# Mutating a minibinder against a cupin domain

The target is a cupin type-2 domain-containing protein from the Terrabacteria group, possibly one domain of it: MPIEVRRFGVGFRRPEGPPGTHGLTGQVIHSDGRGVVSELAFSRGGAIAPHDNPNTTWFCVIEGGGWVLVGDERRRVAAGEAVLWPAGVTHAAWTDHGEMRAIVVEFAGADDAGPPAILEGAGRRLGPGASARPVRGEGRLAERPVDPDRLDRTSGEPL

The starting design is a 64-residue minibinder: SNRRTAEDMIKMLKKELKVKDFTPEEKAKIRNLIEALEEAIEAGDEEGIAELFEVFIELMRSLS

Predicted complex (target, then binder):
């Protein structure tokens, strides 16, 4: 079976976002009934306006940095940090003088539990050329079957 | 919804006023935004709320 490759980054992102969003481009890298993987890029003074999302989402900063709002708290974030946006909780993100890029992982539906203890027990830094895989046992985040035809995309992250 | 999002922004702004030390000018901006959000919610003004999201972000940039 051929290796499936999808390009992303400069030239593949388009302006996106909920009302009030500025200086933001995004691209869906992959979407199916279990979730969405996308990239967001914030120019200087860029923002995702405050909104919520029915899907539990991780906002993973991979370059630069900015600010996030989650619920009633705001915080600086930078490359190497990932932010949980819980389903149904108001959130926003913005830059001031810098730029920011993030990989966004949305999981279909709401999941109020944190990551499974096996995966979370000790985040493990992988060496060069290593690949991550679940530890033996259940590295699973959810046991419910995901119906690809039932993924709610009507109010997800801007893409 | 924009209404629920606006209610959450009001809650966040009120919490900031209680727990952080702002100048009189900063406090006035925060209170003005709270009042504008409350008025837009009461009026059911979805477009007005969305415009206030931009004001919210600019306010957040101006606060340290």
């Amino acid at each position: 079976m051929p290796i499936e490759v999808r390009r992303f980054g400069v030239g593949f992102r388009r302006p996106e976002g909920p009302p009030g969003t500025h200086g933001l481009t995004g691209q869906v890298i992959h979407s199916d009934g279990r979730g969405v993987v996308s990239e967001l890029a914030f120019s200087r003074g860029g923002a995702i306006a405050p909104h919520d999302n029915p899907n539990t989402t991780w906002f993973c900063v991979i370059e630069g940095g900015g600010w996030v709002l989650v619920g009633d708290e705001r915080r600086r974030v930078a490359a190497g940090e990932a932010v949980l946006w819980p389903a149904g909780v108001t959130h926003a993100a913005w830059t001031d003088h810098g730029e920011m890029r993030a990989i966004v992982v949305e999981f279909a539906g709401a999941d109020d539990a944190g990551p499974p203890a096996i995966l979370e027990g000790a985040g493990r830094r992988l060496g060069p050329g290593a690949s991550a895989r679940p530890v033996r046992g259940e590295g699973r985040l959810a046991e419910r079957p995901v119906d690809p035809d039932r993924l709610d995309r009507t109010s997800g992250e801007p893409l | 919804s924009n209404r629920r999002t606006a209610e959450d922004m009001i809650k966040m702004l009120k919490k900031e006023l209680k727990v952080k030390d702002f100048t009189p000018e900063e406090k006035a901006k925060i209170r003005n935004l709270i009042e504008a959000l409350e008025e837009a919610i009461e009026a059911g003004d979805e477009e007005g709320i969305a415009e206030l999201f931009e004001v919210f972000i600019e306010l957040m940039r101006s606060l340290s």

The site combines target strand residues, including L69, R74, W94 and T95, with loops carrying G45 to D52, D72 and T90. The binder's first helix lies along P50, T90 and D72 to R74, while its third faces G45, P50 and W94. All structures and binding effects here are computed, and none is measured. Each mutant is built on the incumbent, the best design so far, and compared with it.

## The polar rim and the R74 patch

The first mutant carries K to R at position 15 and E to H at position 54, and is predicted to bind worse. Binder K15 forms salt bridges with the target's D72 and E73, whereas R15 keeps only the one to E73. Binder E54 rests on target G20 and H22 and hydrogen-bonds to the latter, but H54 makes no lasting contact. Either loss could matter, and the starting design stays.

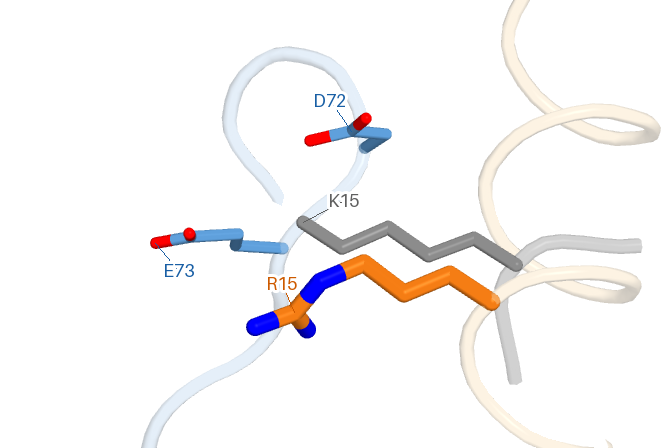
K to R at binder position 15 near target D72 and E73, with the old side chain gray, the new one orange and target residues blue. In every panel, a dashed line is a polar contact in that particular model; the description keeps to bonds found in a majority of the models.

With S to Y at position 1 and R to K at position 4, the modelled interaction is essentially unchanged. Binder S1 and R4 only graze target D52. Y1 finds no stable partner, while K4 gains a salt bridge to D52 and a hydrogen bond to the target's G88 backbone. Such exposed bonds compete with water and may add little. Neither mutation is kept.

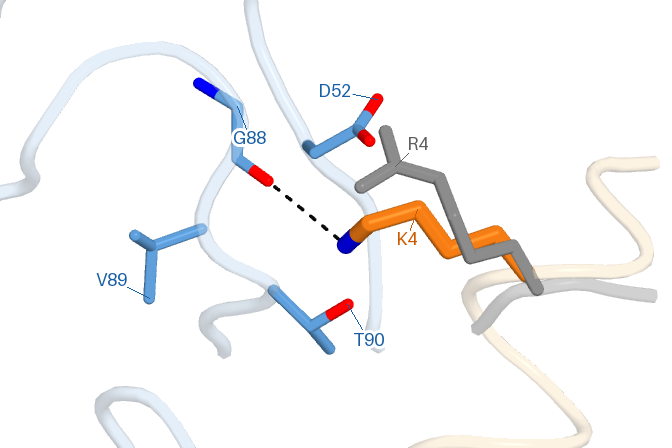
R to K at position 4, with target D52, G88, V89 and T90.

Combining E to F at position 16 with M to R at position 60 makes the modelled interaction far weaker. In the incumbent, binder E16 pairs with target R74, and M60 lies against R74 and W94. The mutant cannot be placed reliably, so its contacts are unknown. Removing an acid and adding a positive charge beside R74 is a plausible cause, and both mutations are dropped.

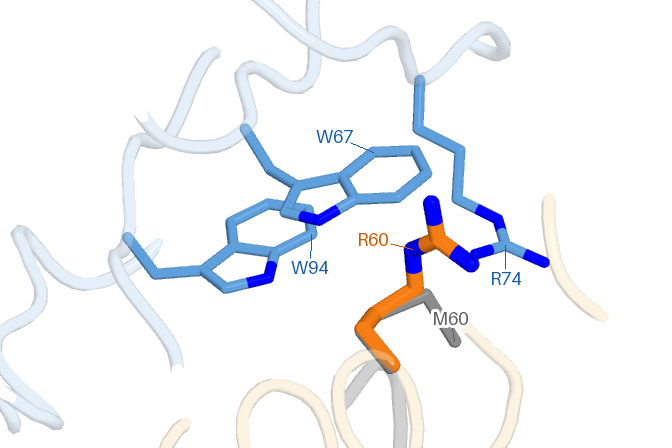
M to R at position 60, laid onto the incumbent's pose, with target W67, R74 and W94.

## Around P50 and the G45 and T95 backbone

M to V at position 9, together with A to E at position 50, gives a mutant predicted to bind better. Binder V9 sits against target P50 as M9 did, and binder position 50 only brushes target P19 before and after. Binder I57 loses its contact with P50. A compact, less flexible side chain may suit the proline ring, but the contacts do not explain the gain. Both mutations enter the incumbent.

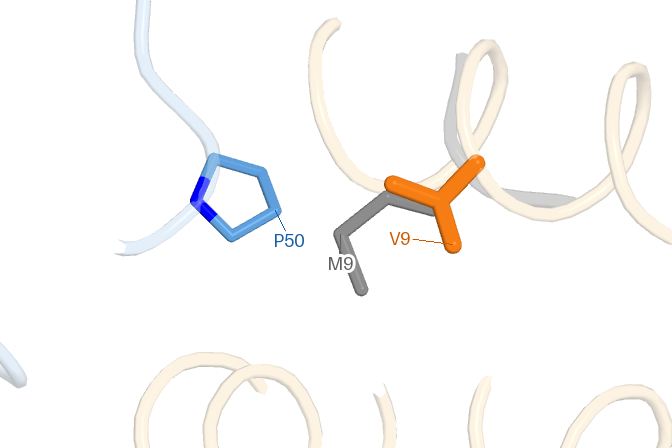
M to V at position 9, with target P50.

The next mutant, M to A at position 12 with R to I at position 61, is predicted to bind worse. Binder M12 spans target L69, D72 and R74, of which A12 reaches only D72. Binder R61 hydrogen-bonds to the target backbone at G45, G46 and T95. I61 touches G45, W94 and D96, but its side chain cannot donate a hydrogen bond. Lost packing and lost bonds may both contribute, and the incumbent stands.

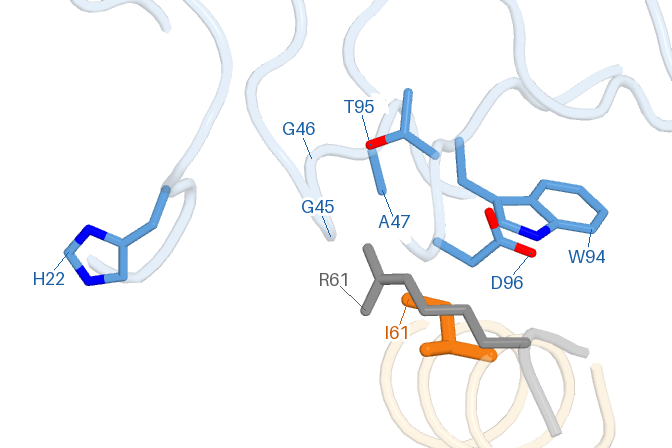
R to I at position 61, with target G45, G46, W94, T95 and D96.

Predicted binding holds level with E to V at position 50 and S to T at position 64. Binder V50 gives up the faint contact with target P19. S64 skims the target's W67 and R74, and T64 skims only R74. Both positions appear peripheral in this pose, and neither mutation is retained.

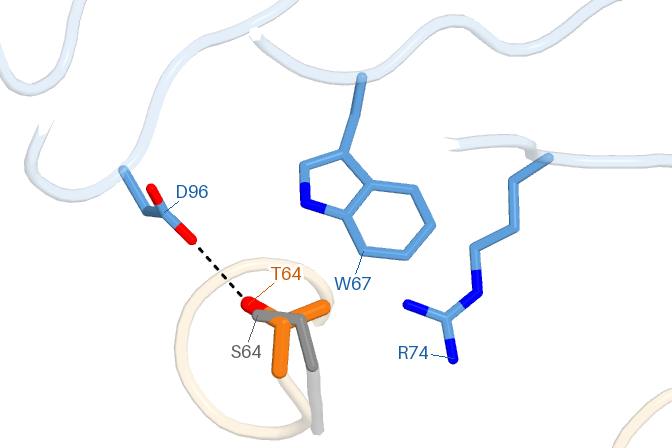
S to T at position 64, with target W67, R74 and D96.

M to R at position 12 and Q replacing R at position 61 leave the modelled interaction about the same. Binder R12 keeps the packing on target L69, D72 and R74, and adds a hydrogen bond to the D72 backbone and a salt bridge to E73. Its charge also comes close to R74, which may offset those gains. Binder Q61 preserves the bonds to the G45 and T95 backbone but loses the one to G46. The incumbent is unchanged.

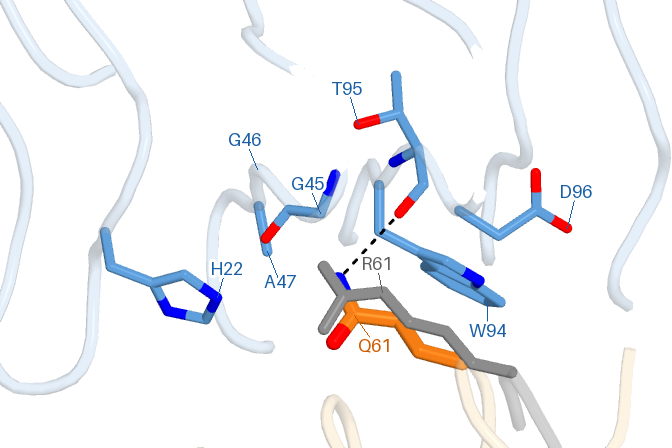
R to Q at position 61, with target G45, G46, W94 and T95.

A mutant with R to H at position 61 and S to R at position 64 is predicted to bind about as well as the incumbent. Of the three bonds to the target backbone, binder H61 retains the one to T95, and it still touches G45. Binder R64 merely grazes target W67. Position 61 seems not to need the full arginine network, but neither mutation carries forward.

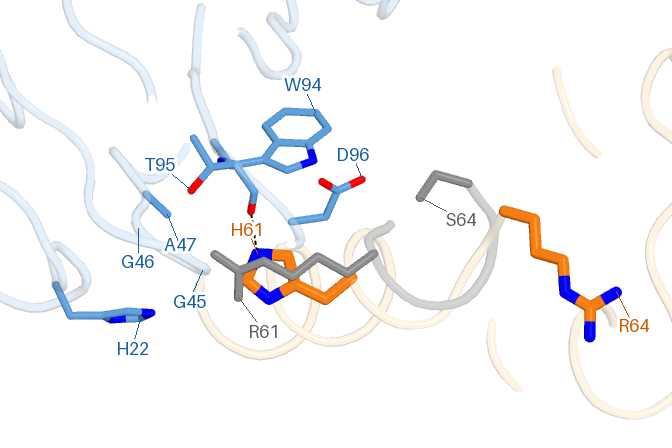
R to H at position 61 and S to R at position 64, with target G45, W94, T95 and D96.

The modelled interaction gets stronger with T to N at position 5 and R to Q at position 61. Binder T5 leans on target P50, whereas N5 lies against H51 and T90 and hydrogen-bonds to D52 and T90. An amide can both donate and accept, which suits this polar corner. Binder Q61 again holds the G45 and T95 backbone, and the backbone of binder S1 gains a bond to D52. Q61 appeared earlier in a neutral mutant, which points toward N5, although neither is tested alone. This mutant becomes the incumbent.

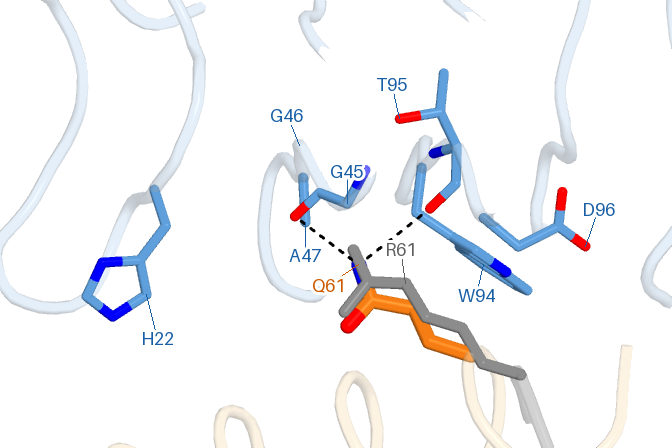
R to Q at position 61, with target G45, G46, T95 and D96.

## The D52 corner and the W94 surface

N to H at position 5 plus G to A at position 48 makes little difference to predicted binding. Binder H5 touches target P50, H51, D52 and T90 and hydrogen-bonds to D52, but lacks the bond to T90. The binder's S1 bond to D52 and F56 contact with L69 also disappear. Position 48 stays clear of the target. Broader packing may balance these losses, and the incumbent remains.

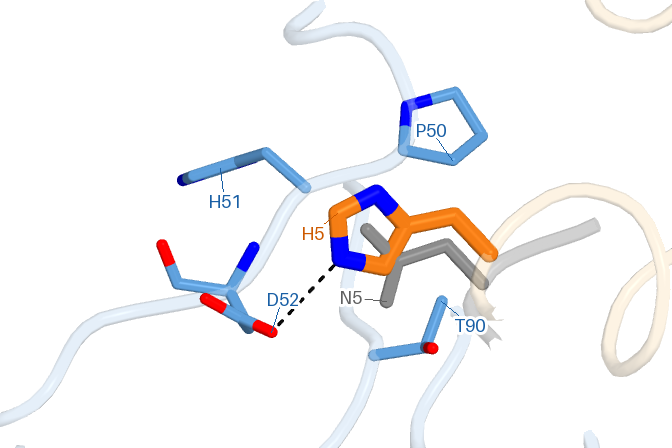
N to H at position 5, with target P50, H51, D52 and T90.

For R to M at position 4 and I to M at position 57, the modelled interaction is again level. In this incumbent, binder R4 forms a salt bridge with target D52 and a bond to the G88 backbone, while M4 simply rests on D52. Binder I57 covers target A47, A49, P50 and W94, and M57 keeps all but P50. The polar contacts at position 4 look dispensable. Both mutations are set aside.

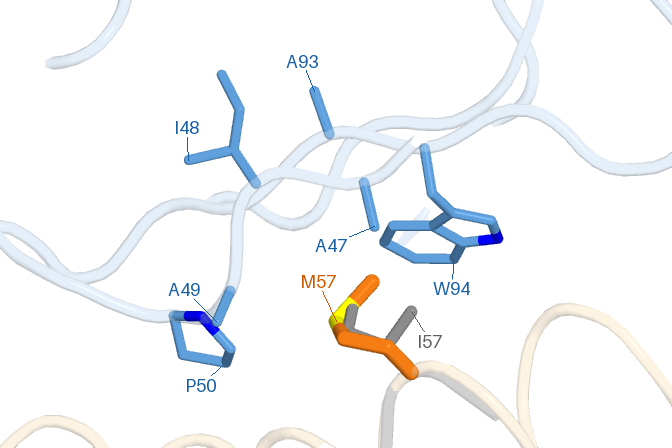
I to M at position 57, with target A47, A49, P50 and W94.

K to M at position 20 with I to L at position 57 is also predicted to bind much as before. Binder K20, in a loop, puts a positive charge near target R74, and M20 removes it while making only slight contact. L57 covers the same target residues as M57, and with either one binder Q61 gains a bond to the G46 backbone. This nonpolar surface appears to accept several side chain shapes. The incumbent keeps K20 and I57.

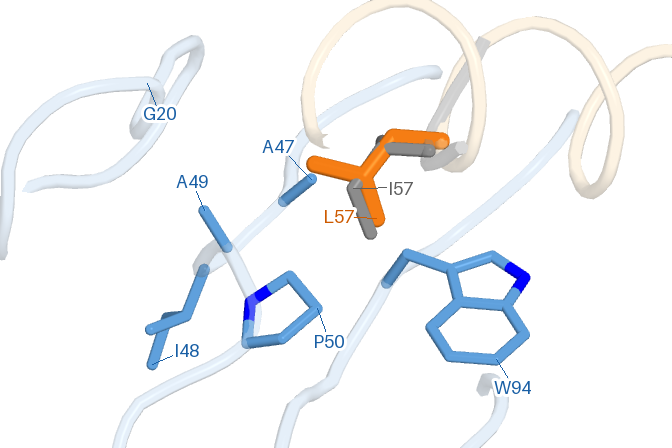
I to L at position 57, with target A47, A49, P50 and W94.

## From L69 to R74, and the neighbouring loop

The modelled interaction weakens with M to N at position 12 and F to M at position 53. Binder N12 touches target L69 and D72 and bonds to the D72 backbone, but falls short of E73 and R74. Binder M53 stays on target P50, without the aromatic face that suits a proline ring. Either change could be responsible, and both are discarded.

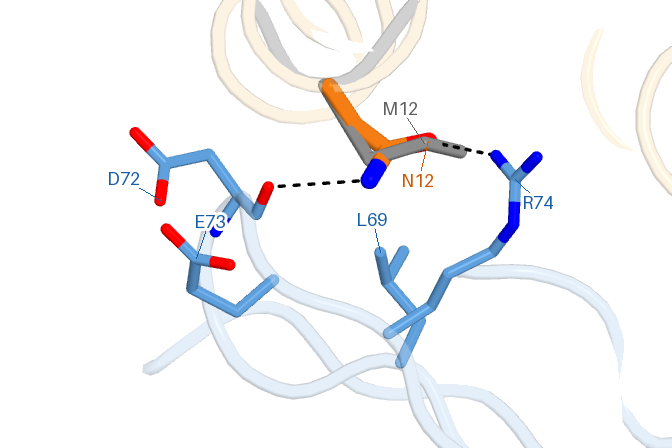
M to N at position 12, with target L69, D72, E73 and R74.

Pairing K to R at position 11 with M to L at position 12 leaves predicted binding roughly unchanged. Binder R11 adds a salt bridge to the contact K11 makes with target D72. L12 keeps D72, E73 and R74, though both it and binder F56 lose L69. Across the position 12 mutants, those reaching R74 hold level and the others decline, suggesting that reach matters. The incumbent stays.

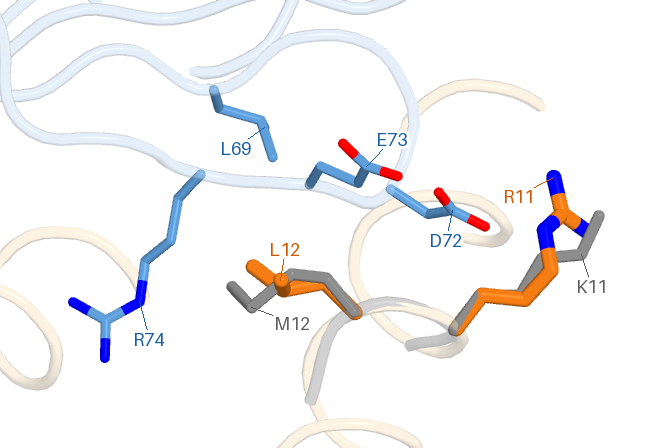
M to L at position 12 and K to R at position 11, with target L69, D72, E73 and R74.

A mutant carrying E to L at position 16 and F to T at position 53 is predicted to bind far worse. Binder L16 still touches target R74 but cannot form the salt bridge, and binder M60 loses R74 as well. T53 offers target P50 much less surface than phenylalanine. A new bond from binder E54 to the target's G20 backbone does not compensate. Every replacement of E16 or F53 accompanies a decline, though always beside a second mutation. Both original residues stay.

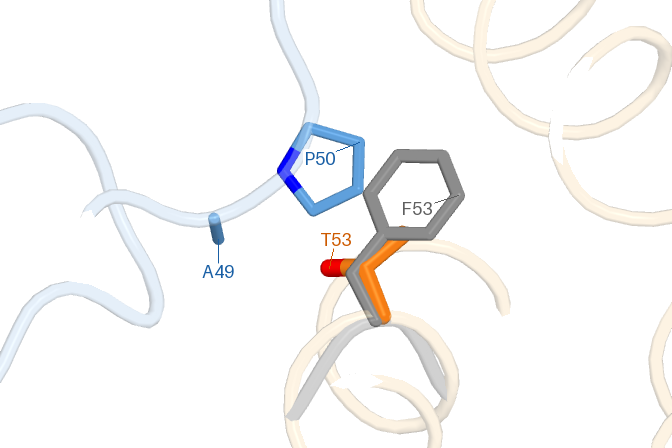
F to T at position 53, with target A49 and P50.

With N to D at position 5 and K to R at position 15, the modelled interaction scarcely moves. Binder D5 hydrogen-bonds to target T90 and the D52 backbone, perhaps offsetting its like charge beside D52. R15 reproduces the packing, salt bridge and backbone bond that K15 makes with target D72. This hints that H54 drove the first mutant's decline, although R15 lost D72 there. Neither mutation is adopted.

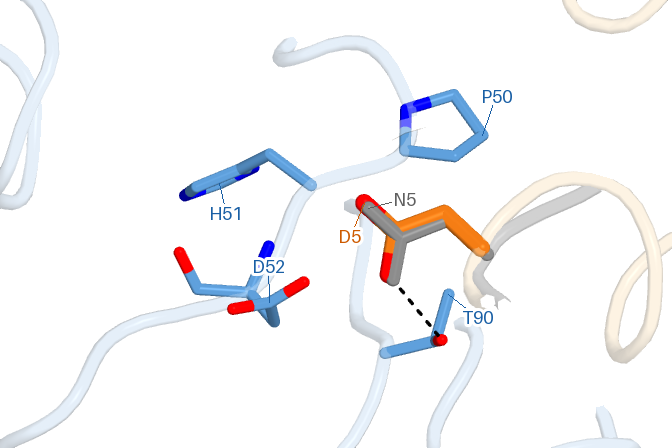
N to D at position 5, with target P50, H51, D52 and T90.

## The whole interface

The best design carries T to N at position 5, M to V at position 9, A to E at position 50 and R to Q at position 61. It is predicted to bind far better than the start, with a confidently modelled interface.

Its sequence is: SNRRNAEDVIKMLKKELKVKDFTPEEKAKIRNLIEALEEAIEAGDEEGIEELFEVFIELMQSLS

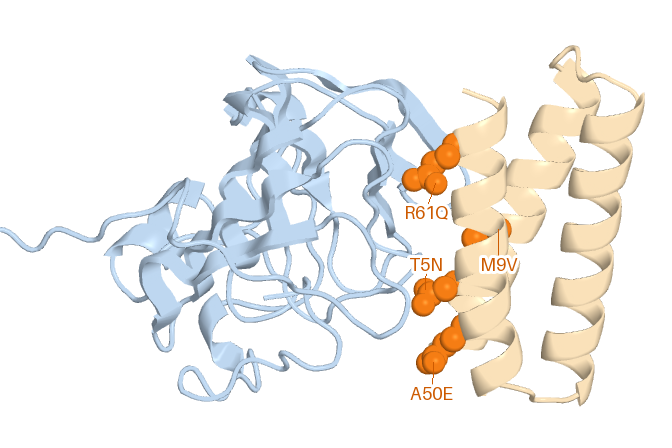
The final complex, with the target pale blue, the binder pale orange and side chains that differ from the start as orange spheres.

The predictions favor a nonpolar centre, with binder V9, F53 and F56 around target P50, isoleucine, leucine or methionine at position 57 over A47 and W94, and M60 against W94 and R74. Target R74 appears to want an acid at binder position 16 and a side chain long enough to reach it from position 12.

At the edges, they favor a hydrogen-bonding residue such as asparagine at position 5 for target D52 and T90, a positive charge at position 15 for D72, and a donor such as glutamine at position 61 for the G45 and T95 backbone. Extra salt bridges from positions 4 and 11 bring no evident gain.

Since the mutations come in pairs, the cautions are inferences. The predictions argue against removing the charge of E16 or the ring of F53, shortening position 12 to alanine or asparagine, or placing arginine at position 60, histidine at 54 or isoleucine at 61.